Client: What catches my eye on this target is a histidine lodged between two cysteines, at the start of a helix. The target is a heavy-metal-associated domain-containing protein from an unclassified Bartonella, and domains of this family typically hold metal through such a cysteine pair. The binder is a 92-residue minibinder. Here are the two starting sequences.

Target: MSENADIVFRVADMTCGHCVKSVTNAIVEALPNAIVKADVASHLVTVSGTQDAAKVKQAIIDADYTPEAV

Starting binder: SVANMSVEEIVELIEEAMRIHRGKLREFRKDLREVMEEIGPEKVEFKHVANLARQNGMTALYIIMKGGRNASKEKQRQAIRRLMELLEEALQ

Predicted complex (target, then binder):
């Protein structure tokens, strides 16, 4: 049985509930099958259902947020 | 581009967008106040306003705020201050 690792970014400027909504919507728009878990307290965005980390990163940047690989 | 406009020119565009979206201003003000309370008014940038405009279906305001996202932080703060004043005046 193999497991796919989730894609994880830290988004330090994602600091509010509306910020979470913006980042989540941007990722899902770019990758409609992605499942996004975003947490304001930790600033972590965890994405499953895709292996395309570059496209996830670009979606966060396109929403004007700053992703860092964890 | 909006980022190169003066604060006064950006505010004129904001006023027109507010007229277009007049039925959506009350909920938008509520959302903007929530962001300001969560992160501090001084930390609110055009990106935050653009995202709120999009969430509220305010396409004209979204285009202005997205287009100006690379303006200096001081210009953004000045324009956002004026936006908040205009909202309070319009919704009295």
């Amino acid at each position: 049985m193999s497991e796919n690792a989730d894609i994880v970014f830290r988004v330090a400027d994602m600091t509010c509930g509306h910020c979470v909504k913006s980042v989540t919507n941007a990722i899902v728009e770019a990758l409609p099958n992605a499942i996004v878990k975003a947490d304001v307290a930790s600033h972590l965005v965890t994405v499953s259902g895709t292996q395309d980390a570059a496209k996830v990163k670009q979606a966060i940047i396109d929403a004007d947020y700053t992703p860092e690989a964890v | 581009s909006v980022a190169n406009m003066s604060v006064e020119e950006i505010v004129e565009l904001i006023e027109e967008a507010m007229r277009i979206h007049r039925g959506k201003l009350r909920e938008f003000r509520k959302d903007l106040r929530e962001v300001m309370e969560e992160i501090g008014p001084e930390k609110v940038e055009f990106k935050h306003v653009a995202n709120l405009a999009r969430q509220n279906g305010m396409t004209a305001l979204y285009i202005i705020m997205k287009g100006g996202r690379n303006a200096s932080k001081e210009k953004q703060r000045q324009a956002i201050r004026r936006l908040m004043e205009l909202l309070e005046e319009a919704l009295q």

What does the binder do around that histidine?

Consultant: It surrounds it. The histidine is the target's His18, between Cys16 and Cys19. In helix 2 of the binder, Asp31 and Val35 pack on it and Glu34 hydrogen-bonds to it; Leu52 in helix 3 packs on it too. Nearby, the binder's Glu38 and Ile39 cover Cys16. Further out, the binder's Lys47, Lys66 and Arg69 pair with acidic target residues, Asp13 and Asp64, while its Arg54 pairs with the target's Glu29. Every effect discussed here rests on how a structure prediction model scores the interface; the structures are computed as well, and nothing has been measured.

Client: Then the starting design is our first baseline, and each step is compared with the best design so far. The first step is K66F, in helix 4 of the binder. Does the K66F variant retain less predicted affinity for the target than the baseline?

Consultant: Yes, far less is predicted, so the baseline stays as it is. Lys66 hydrogen-bonds to the backbone of the target's Asp62 and forms a salt bridge with Asp64. The model cannot place Phe66 reliably. A likely reason is that phenylalanine has no charge to offer an acidic neighbour.

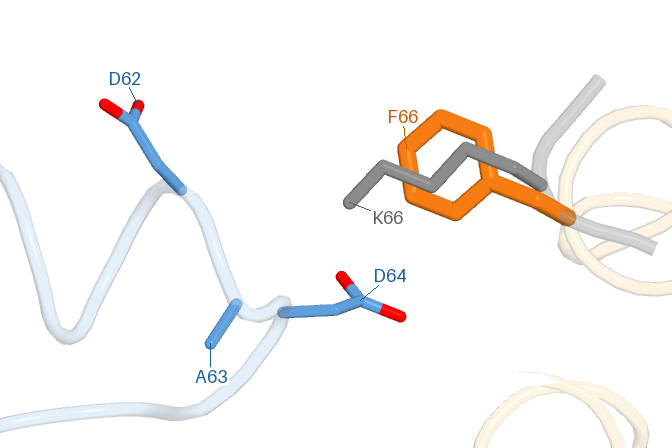
K66F in close-up, with the old side chain gray, the new one orange and the target's Asp62, Ala63 and Asp64 blue. Only one of the repeated predictions is pictured each time, with dashes for its possible hydrogen bonds; a bond that most other predictions lack is treated as absent in the text.

Client: The next step is Q55L, in helix 3, facing the target's first helix. Is the replacement predicted to weaken or strengthen the binder's association with the target?

Consultant: It strengthens it, by a plain margin in the prediction, and Q55L becomes part of the baseline. Gln55 packs on the target's Lys21 and hydrogen-bonds to Ser22. Leu55 packs on Asn25 instead. The lost hydrogen bond does not explain a gain; perhaps a nonpolar side chain simply suits this spot better than a polar one.

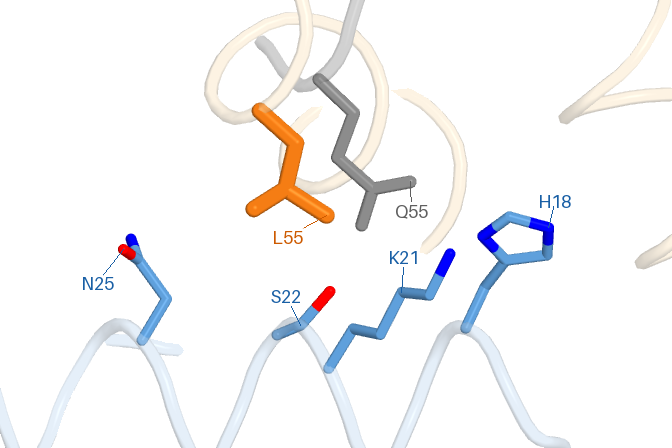
Q55L in close-up, with the target's His18, Lys21, Ser22 and Asn25.

Client: With Leu55 in place, consider V35F, in helix 2 beside His18. How is the predicted favourability of binding affected?

Consultant: It goes down, plainly though not drastically, so V35F is dropped. In the baseline, Val35 packs on the target's Cys16 and His18. The modelled position of Phe35 is too uncertain to assign it contacts. Phenylalanine is much bulkier than valine, and the space here may be too small for it.

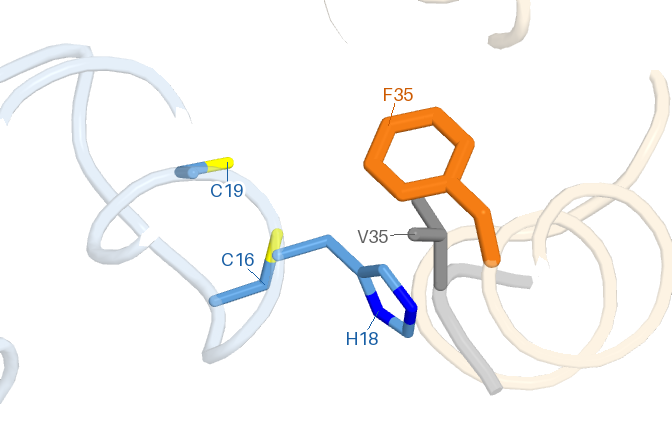
V35F in close-up, with the target's Cys16, His18 and Cys19.

Client: Next comes T59S, near the start of helix 4. Is the binder improved by it, as far as the model can tell?

Consultant: It appears not; predicted binding is about the same, and the baseline keeps Thr59. Neither Thr59 nor Ser59 makes a steady contact with the target. The replacement trims a small polar side chain to a slightly smaller one, away from the interface, so a flat result is unsurprising.

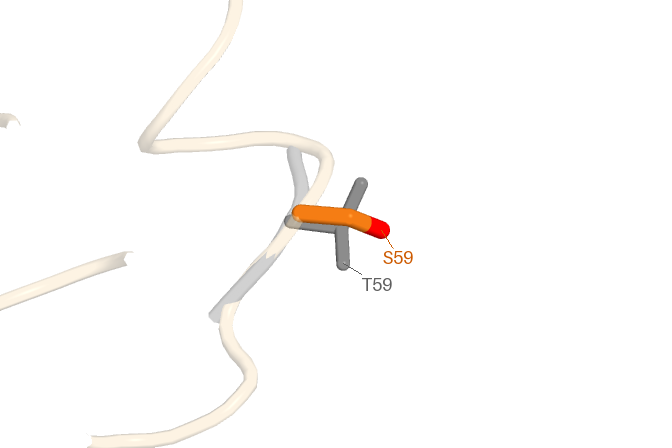
T59S in close-up, where no target residue is close enough to be drawn.

Client: Back to position 66, this time with a polar side chain: K66Q. Is there any predicted binding benefit?

Consultant: None. It's a liability, and a large one, so Lys66 stays. The lysine's hydrogen bond to the backbone of Asp62 and its salt bridge with Asp64 are the contacts at stake, and Gln66 has no dependable modelled position to replace them. Glutamine is polar but uncharged, which suggests that polarity alone does not suffice beside Asp64.

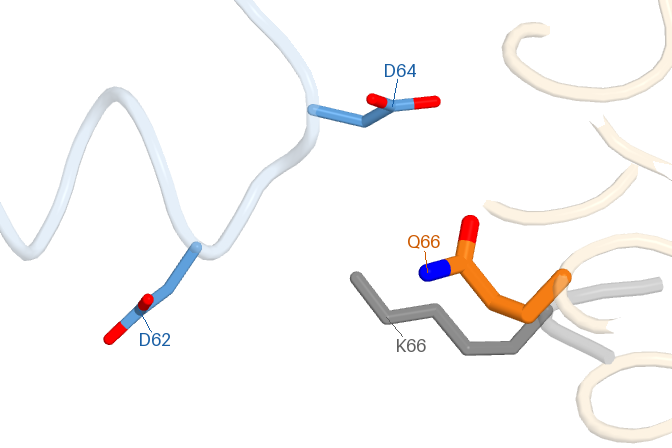
K66Q in close-up, with the target's Asp62 and Asp64.

Client: And K66N, a shorter polar side chain at the same place? Is it predicted to improve binding, or is it a liability?

Consultant: It's a liability, again a large one in the prediction, and the baseline is unchanged. The same two lysine contacts, to Asp62 and Asp64, are at risk, and Asn66 cannot be placed with confidence either. Like phenylalanine and glutamine, asparagine lacks the positive charge, the feature all three failures have in common.

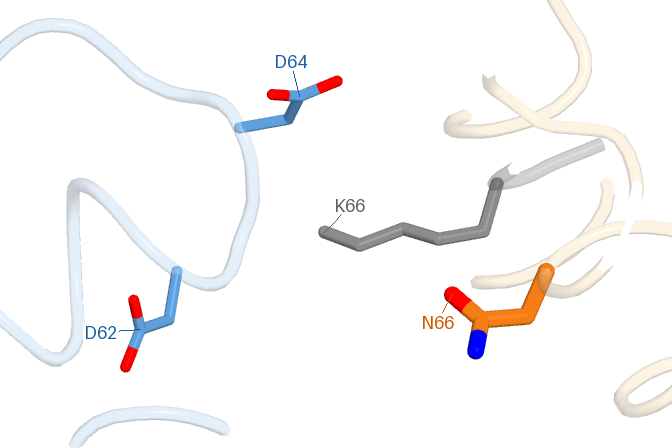
K66N in close-up, with the target's Asp62 and Asp64.

Client: Now I39L, in helix 2, over the first cysteine. Does this variant retain less predicted affinity than the baseline?

Consultant: No, it is predicted to hold more, by a plain margin, and I39L joins Q55L in the baseline. Ile39 packs on the target's Thr15 and Cys16; Leu39 keeps only Cys16. Elsewhere, Val35 no longer packs on Cys16, and Glu38 loses its hydrogen bond to the backbone of Gly17. The listed contacts therefore do not explain the gain. What is clear is that the side chain stays nonpolar and equal in size.

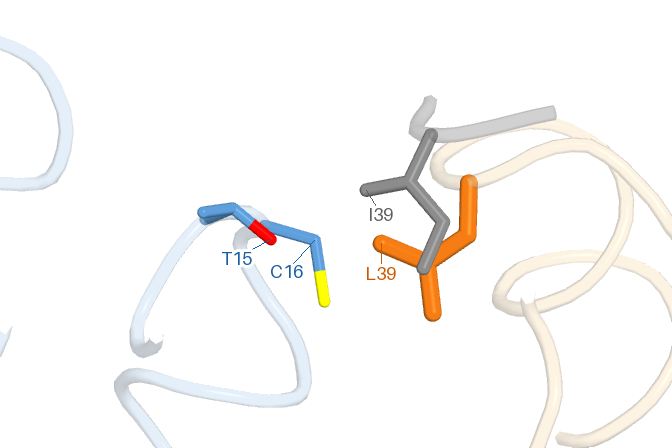
I39L in close-up, with the target's Thr15 and Cys16.

Client: One position earlier in the same helix is E38L. Does it weaken or strengthen the predicted association?

Consultant: It weakens it severely in the prediction, so the baseline keeps Glu38. Glu38 packs on the target's Cys16, whereas Leu38 has no trustworthy modelled position. The replacement removes both polarity and negative charge, and one or both may matter here.

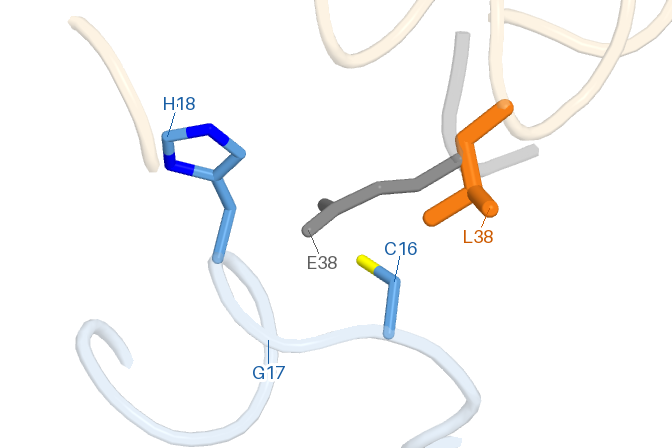
E38L in close-up, with the target's Cys16, Gly17 and His18.

Client: What if position 38 stays charged but the sign flips, as in E38R? How is the predicted favourability of binding affected?

Consultant: It goes down, also by a large margin, and E38R is not carried forward. Glu38's packing on Cys16 is again what the baseline has to lose, and the model is unsure where Arg38 goes. Arginine is polar and charged, so those qualities alone do not rescue the site. Both failed variants lack the negative charge, which may be what counts.

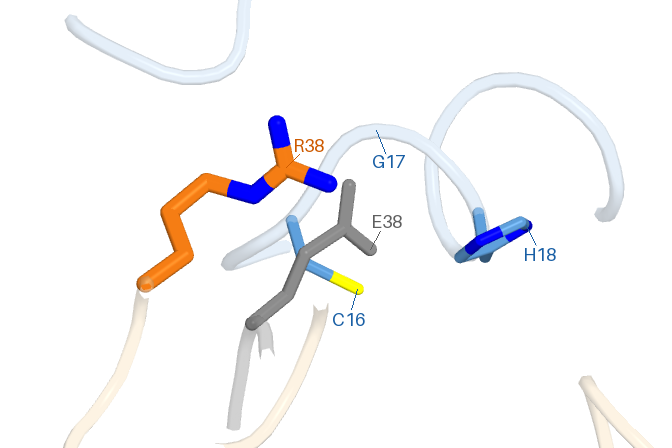
E38R in close-up, with the target's Cys16, Gly17 and His18.

Client: F28L is also in helix 2, but away from the target. Is the binder improved by it, on the model's evidence?

Consultant: It appears so: predicted binding is plainly better, and F28L joins Q55L and I39L in the baseline. Yet neither Phe28 nor Leu28 has a steady contact with the target, and no other contact change is recorded. The interface does not explain this gain. The smaller, non-aromatic side chain may suit the binder's own fold better, but that is only a guess.

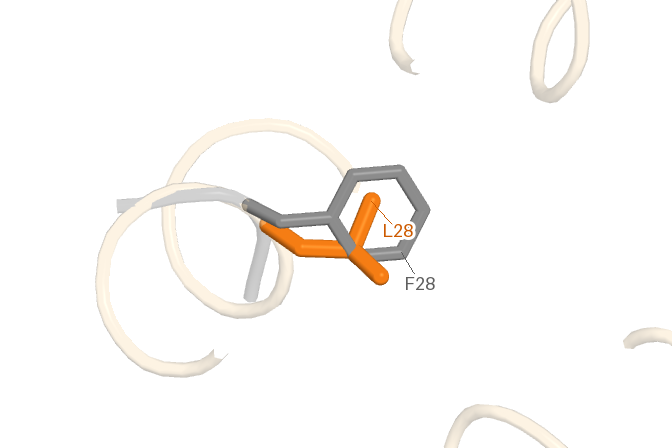
F28L in close-up, where no target residue is close enough to be drawn.

Client: Next is K47R, in helix 3, which keeps the positive charge. Is there any predicted binding benefit?

Consultant: None. It's a liability of moderate weight, plainly worse than the baseline, which keeps Lys47. Arg47 preserves the salt bridge with the target's Asp13, the hydrogen bond to the backbone of Asp64 and the packing on Asp64, but loses the packing on Tyr65. Around His18, Glu34 gains packing and Glu38 a hydrogen bond, while Asp31 stops packing. Since the charge is retained, arginine's larger bulk may be the trouble.

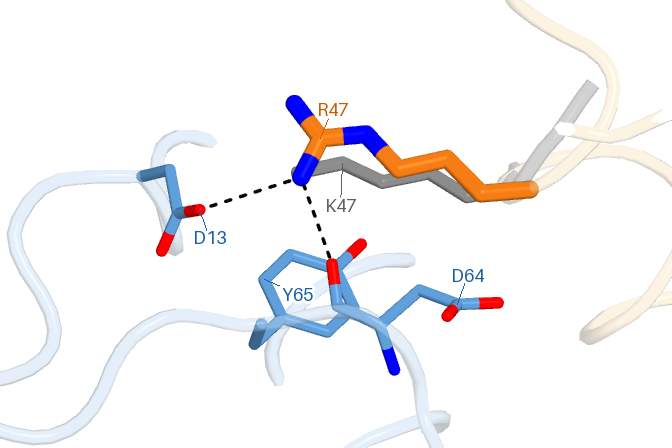
K47R in close-up, with the target's Asp13, Asp64 and Tyr65.

Client: R69K makes the reverse exchange, in a loop of the binder. Is it predicted to improve binding, or is it a liability?

Consultant: Neither; it's predicted to be neutral, and the baseline keeps Arg69. Arg69 forms a salt bridge with the target's Asp64. Lys69 forms it too, and also packs on that residue. Either positive side chain seems able to answer the aspartate's negative charge.

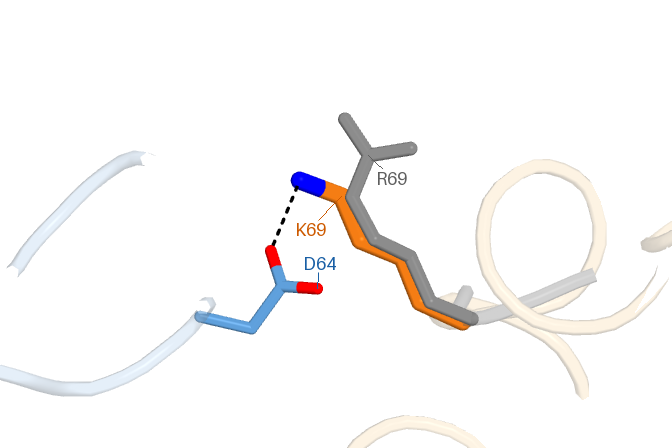
R69K in close-up, with the target's Asp64.

Client: Position 59 again, now with a more drastic change: T59P. Does the variant retain less predicted affinity than the baseline?

Consultant: No, it retains about the same in the prediction, and Thr59 stays. Neither Thr59 nor Pro59 steadily touches the target. Proline can disrupt a helix, but it is usually tolerated near a helix's start, which may be why no penalty shows.

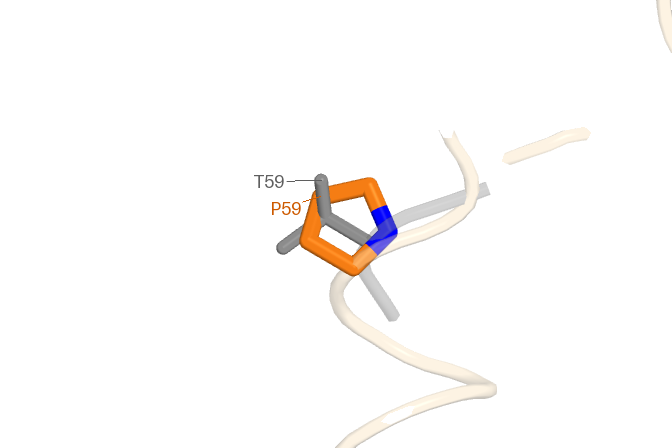
T59P in close-up, where no target residue is close enough to be drawn.

Client: N51M puts a long nonpolar side chain in the middle of the helix 3 contact. Does it weaken or strengthen the predicted association?

Consultant: It weakens it greatly in the prediction, so Asn51 stays. Asn51 packs on the target's Ser22 and hydrogen-bonds to the backbone of Ala63. Met51 packs on His18, Cys19 and Ser22, and Asp31, Glu34 and Leu55 all gain contacts with His18. But the Ala63 hydrogen bond goes, Glu38 loses one to the backbone of His18, and Lys47 loses both its hydrogen bond to the backbone of Asp64 and its packing there. Methionine cannot replace asparagine's polar group, and the extra packing apparently does not compensate.

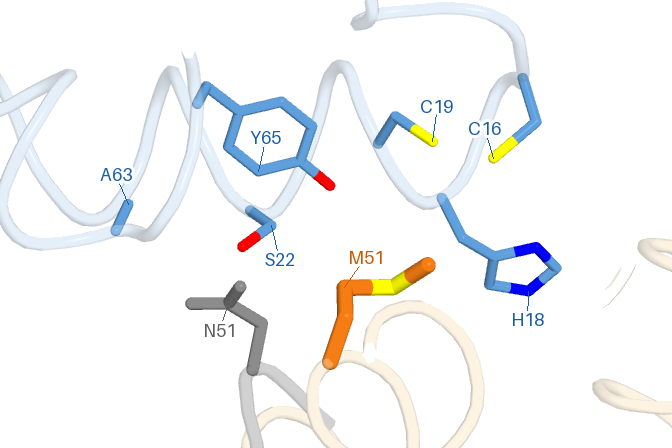
N51M in close-up, with the target's Cys16, His18, Cys19, Ser22, Ala63 and Tyr65.

Client: A71I enlarges a small side chain in a loop. How is the predicted favourability of binding affected?

Consultant: It is essentially unaffected, and the baseline keeps Ala71. Neither Ala71 nor Ile71 makes a steady contact with the target. Added nonpolar bulk probably brings little where it has no target surface to cover.

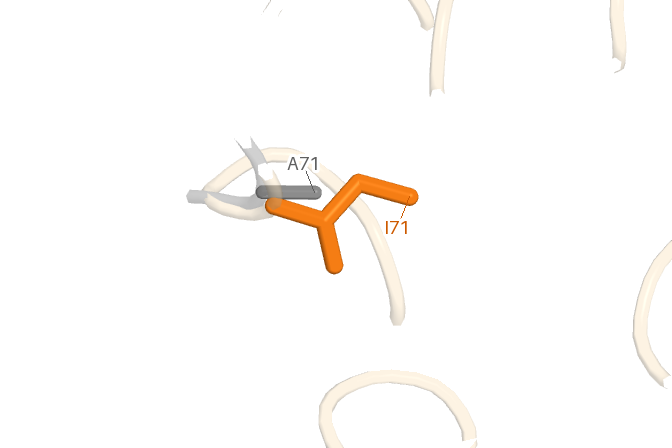
A71I in close-up, where no target residue is close enough to be drawn.

Client: L52I returns to His18, from helix 3. Is the binder improved by it, according to the prediction?

Consultant: It appears not; almost nothing changes in predicted binding, and Leu52 stays. Leu52 packs on the target's His18, while Ile52 makes only marginal contact with it, and Glu34 loses its hydrogen bond to the same histidine. Those losses would suggest a penalty, so the contacts do not account for the level result. The two side chains are, however, equally nonpolar and equal in size.

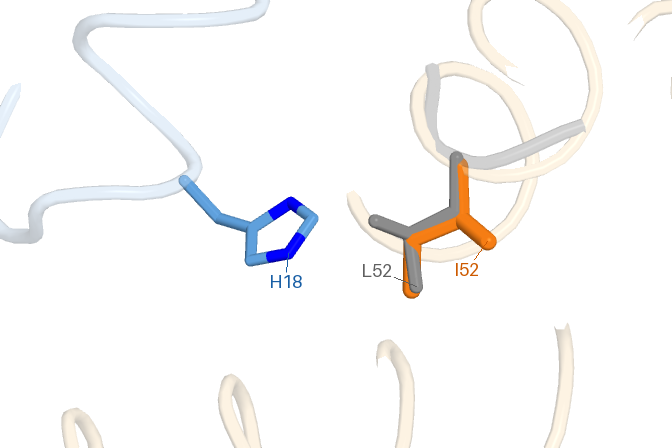
L52I in close-up, with the target's His18.

Client: And A79V, in helix 5? Is there any predicted binding benefit?

Consultant: No benefit, no harm: the prediction is about level, and the baseline keeps Ala79. Neither Ala79 nor Val79 steadily meets the target. Glu34 gains packing on His18, but that apparently does not shift the overall prediction.

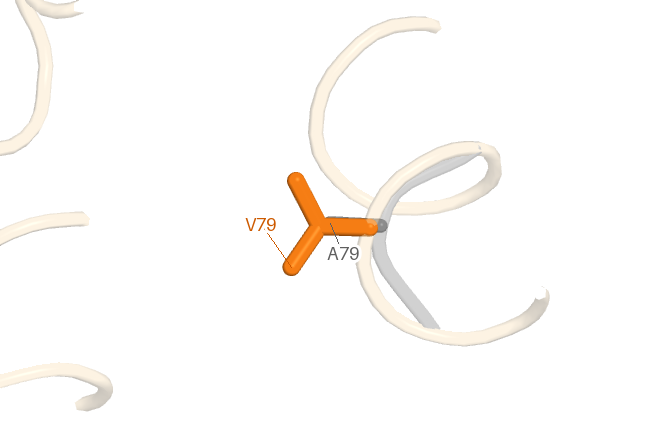
A79V in close-up, where no target residue is close enough to be drawn.

Client: Which design stands as the best overall?

Consultant: The baseline carrying Q55L, I39L and F28L. It is predicted to bind far better than the starting design, and its modelled interface is confident.

Final binder: SVANMSVEEIVELIEEAMRIHRGKLRELRKDLREVMEELGPEKVEFKHVANLARLNGMTALYIIMKGGRNASKEKQRQAIRRLMELLEEALQ

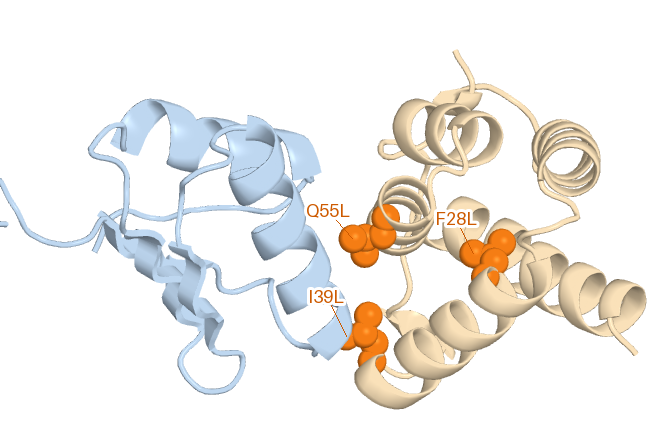
The whole final complex, with the target pale blue, the binder pale orange and the side chains that differ from the start shown as orange spheres.

Client: So what does this target want from a binder?

Consultant: The predictions favor positive charge facing the target's acidic residues. Position 66 needs its lysine: three uncharged replacements all fail badly. Position 47 also favors lysine, and arginine is plainly worse there, whereas position 69 accepts either.

Around His18 and Cys16, they favor a compact nonpolar side chain at 35, where phenylalanine is worse, and leucine at 39. Position 52 takes leucine or isoleucine equally well. Position 38 favors glutamate; avoid leucine or arginine there. Position 51 favors asparagine, which reaches the backbone of Ala63, over methionine, despite methionine's wider packing.

At 55, leucine is favored over glutamine. Leucine at 28 also helps in the prediction, though without touching the target, so its benefit remains unexplained. The changes tried at 59, 71 and 79, all away from the interface, make no real difference.

The broader lesson is to protect the well-placed charged and polar contacts first, and not to judge a replacement by how many contacts it adds.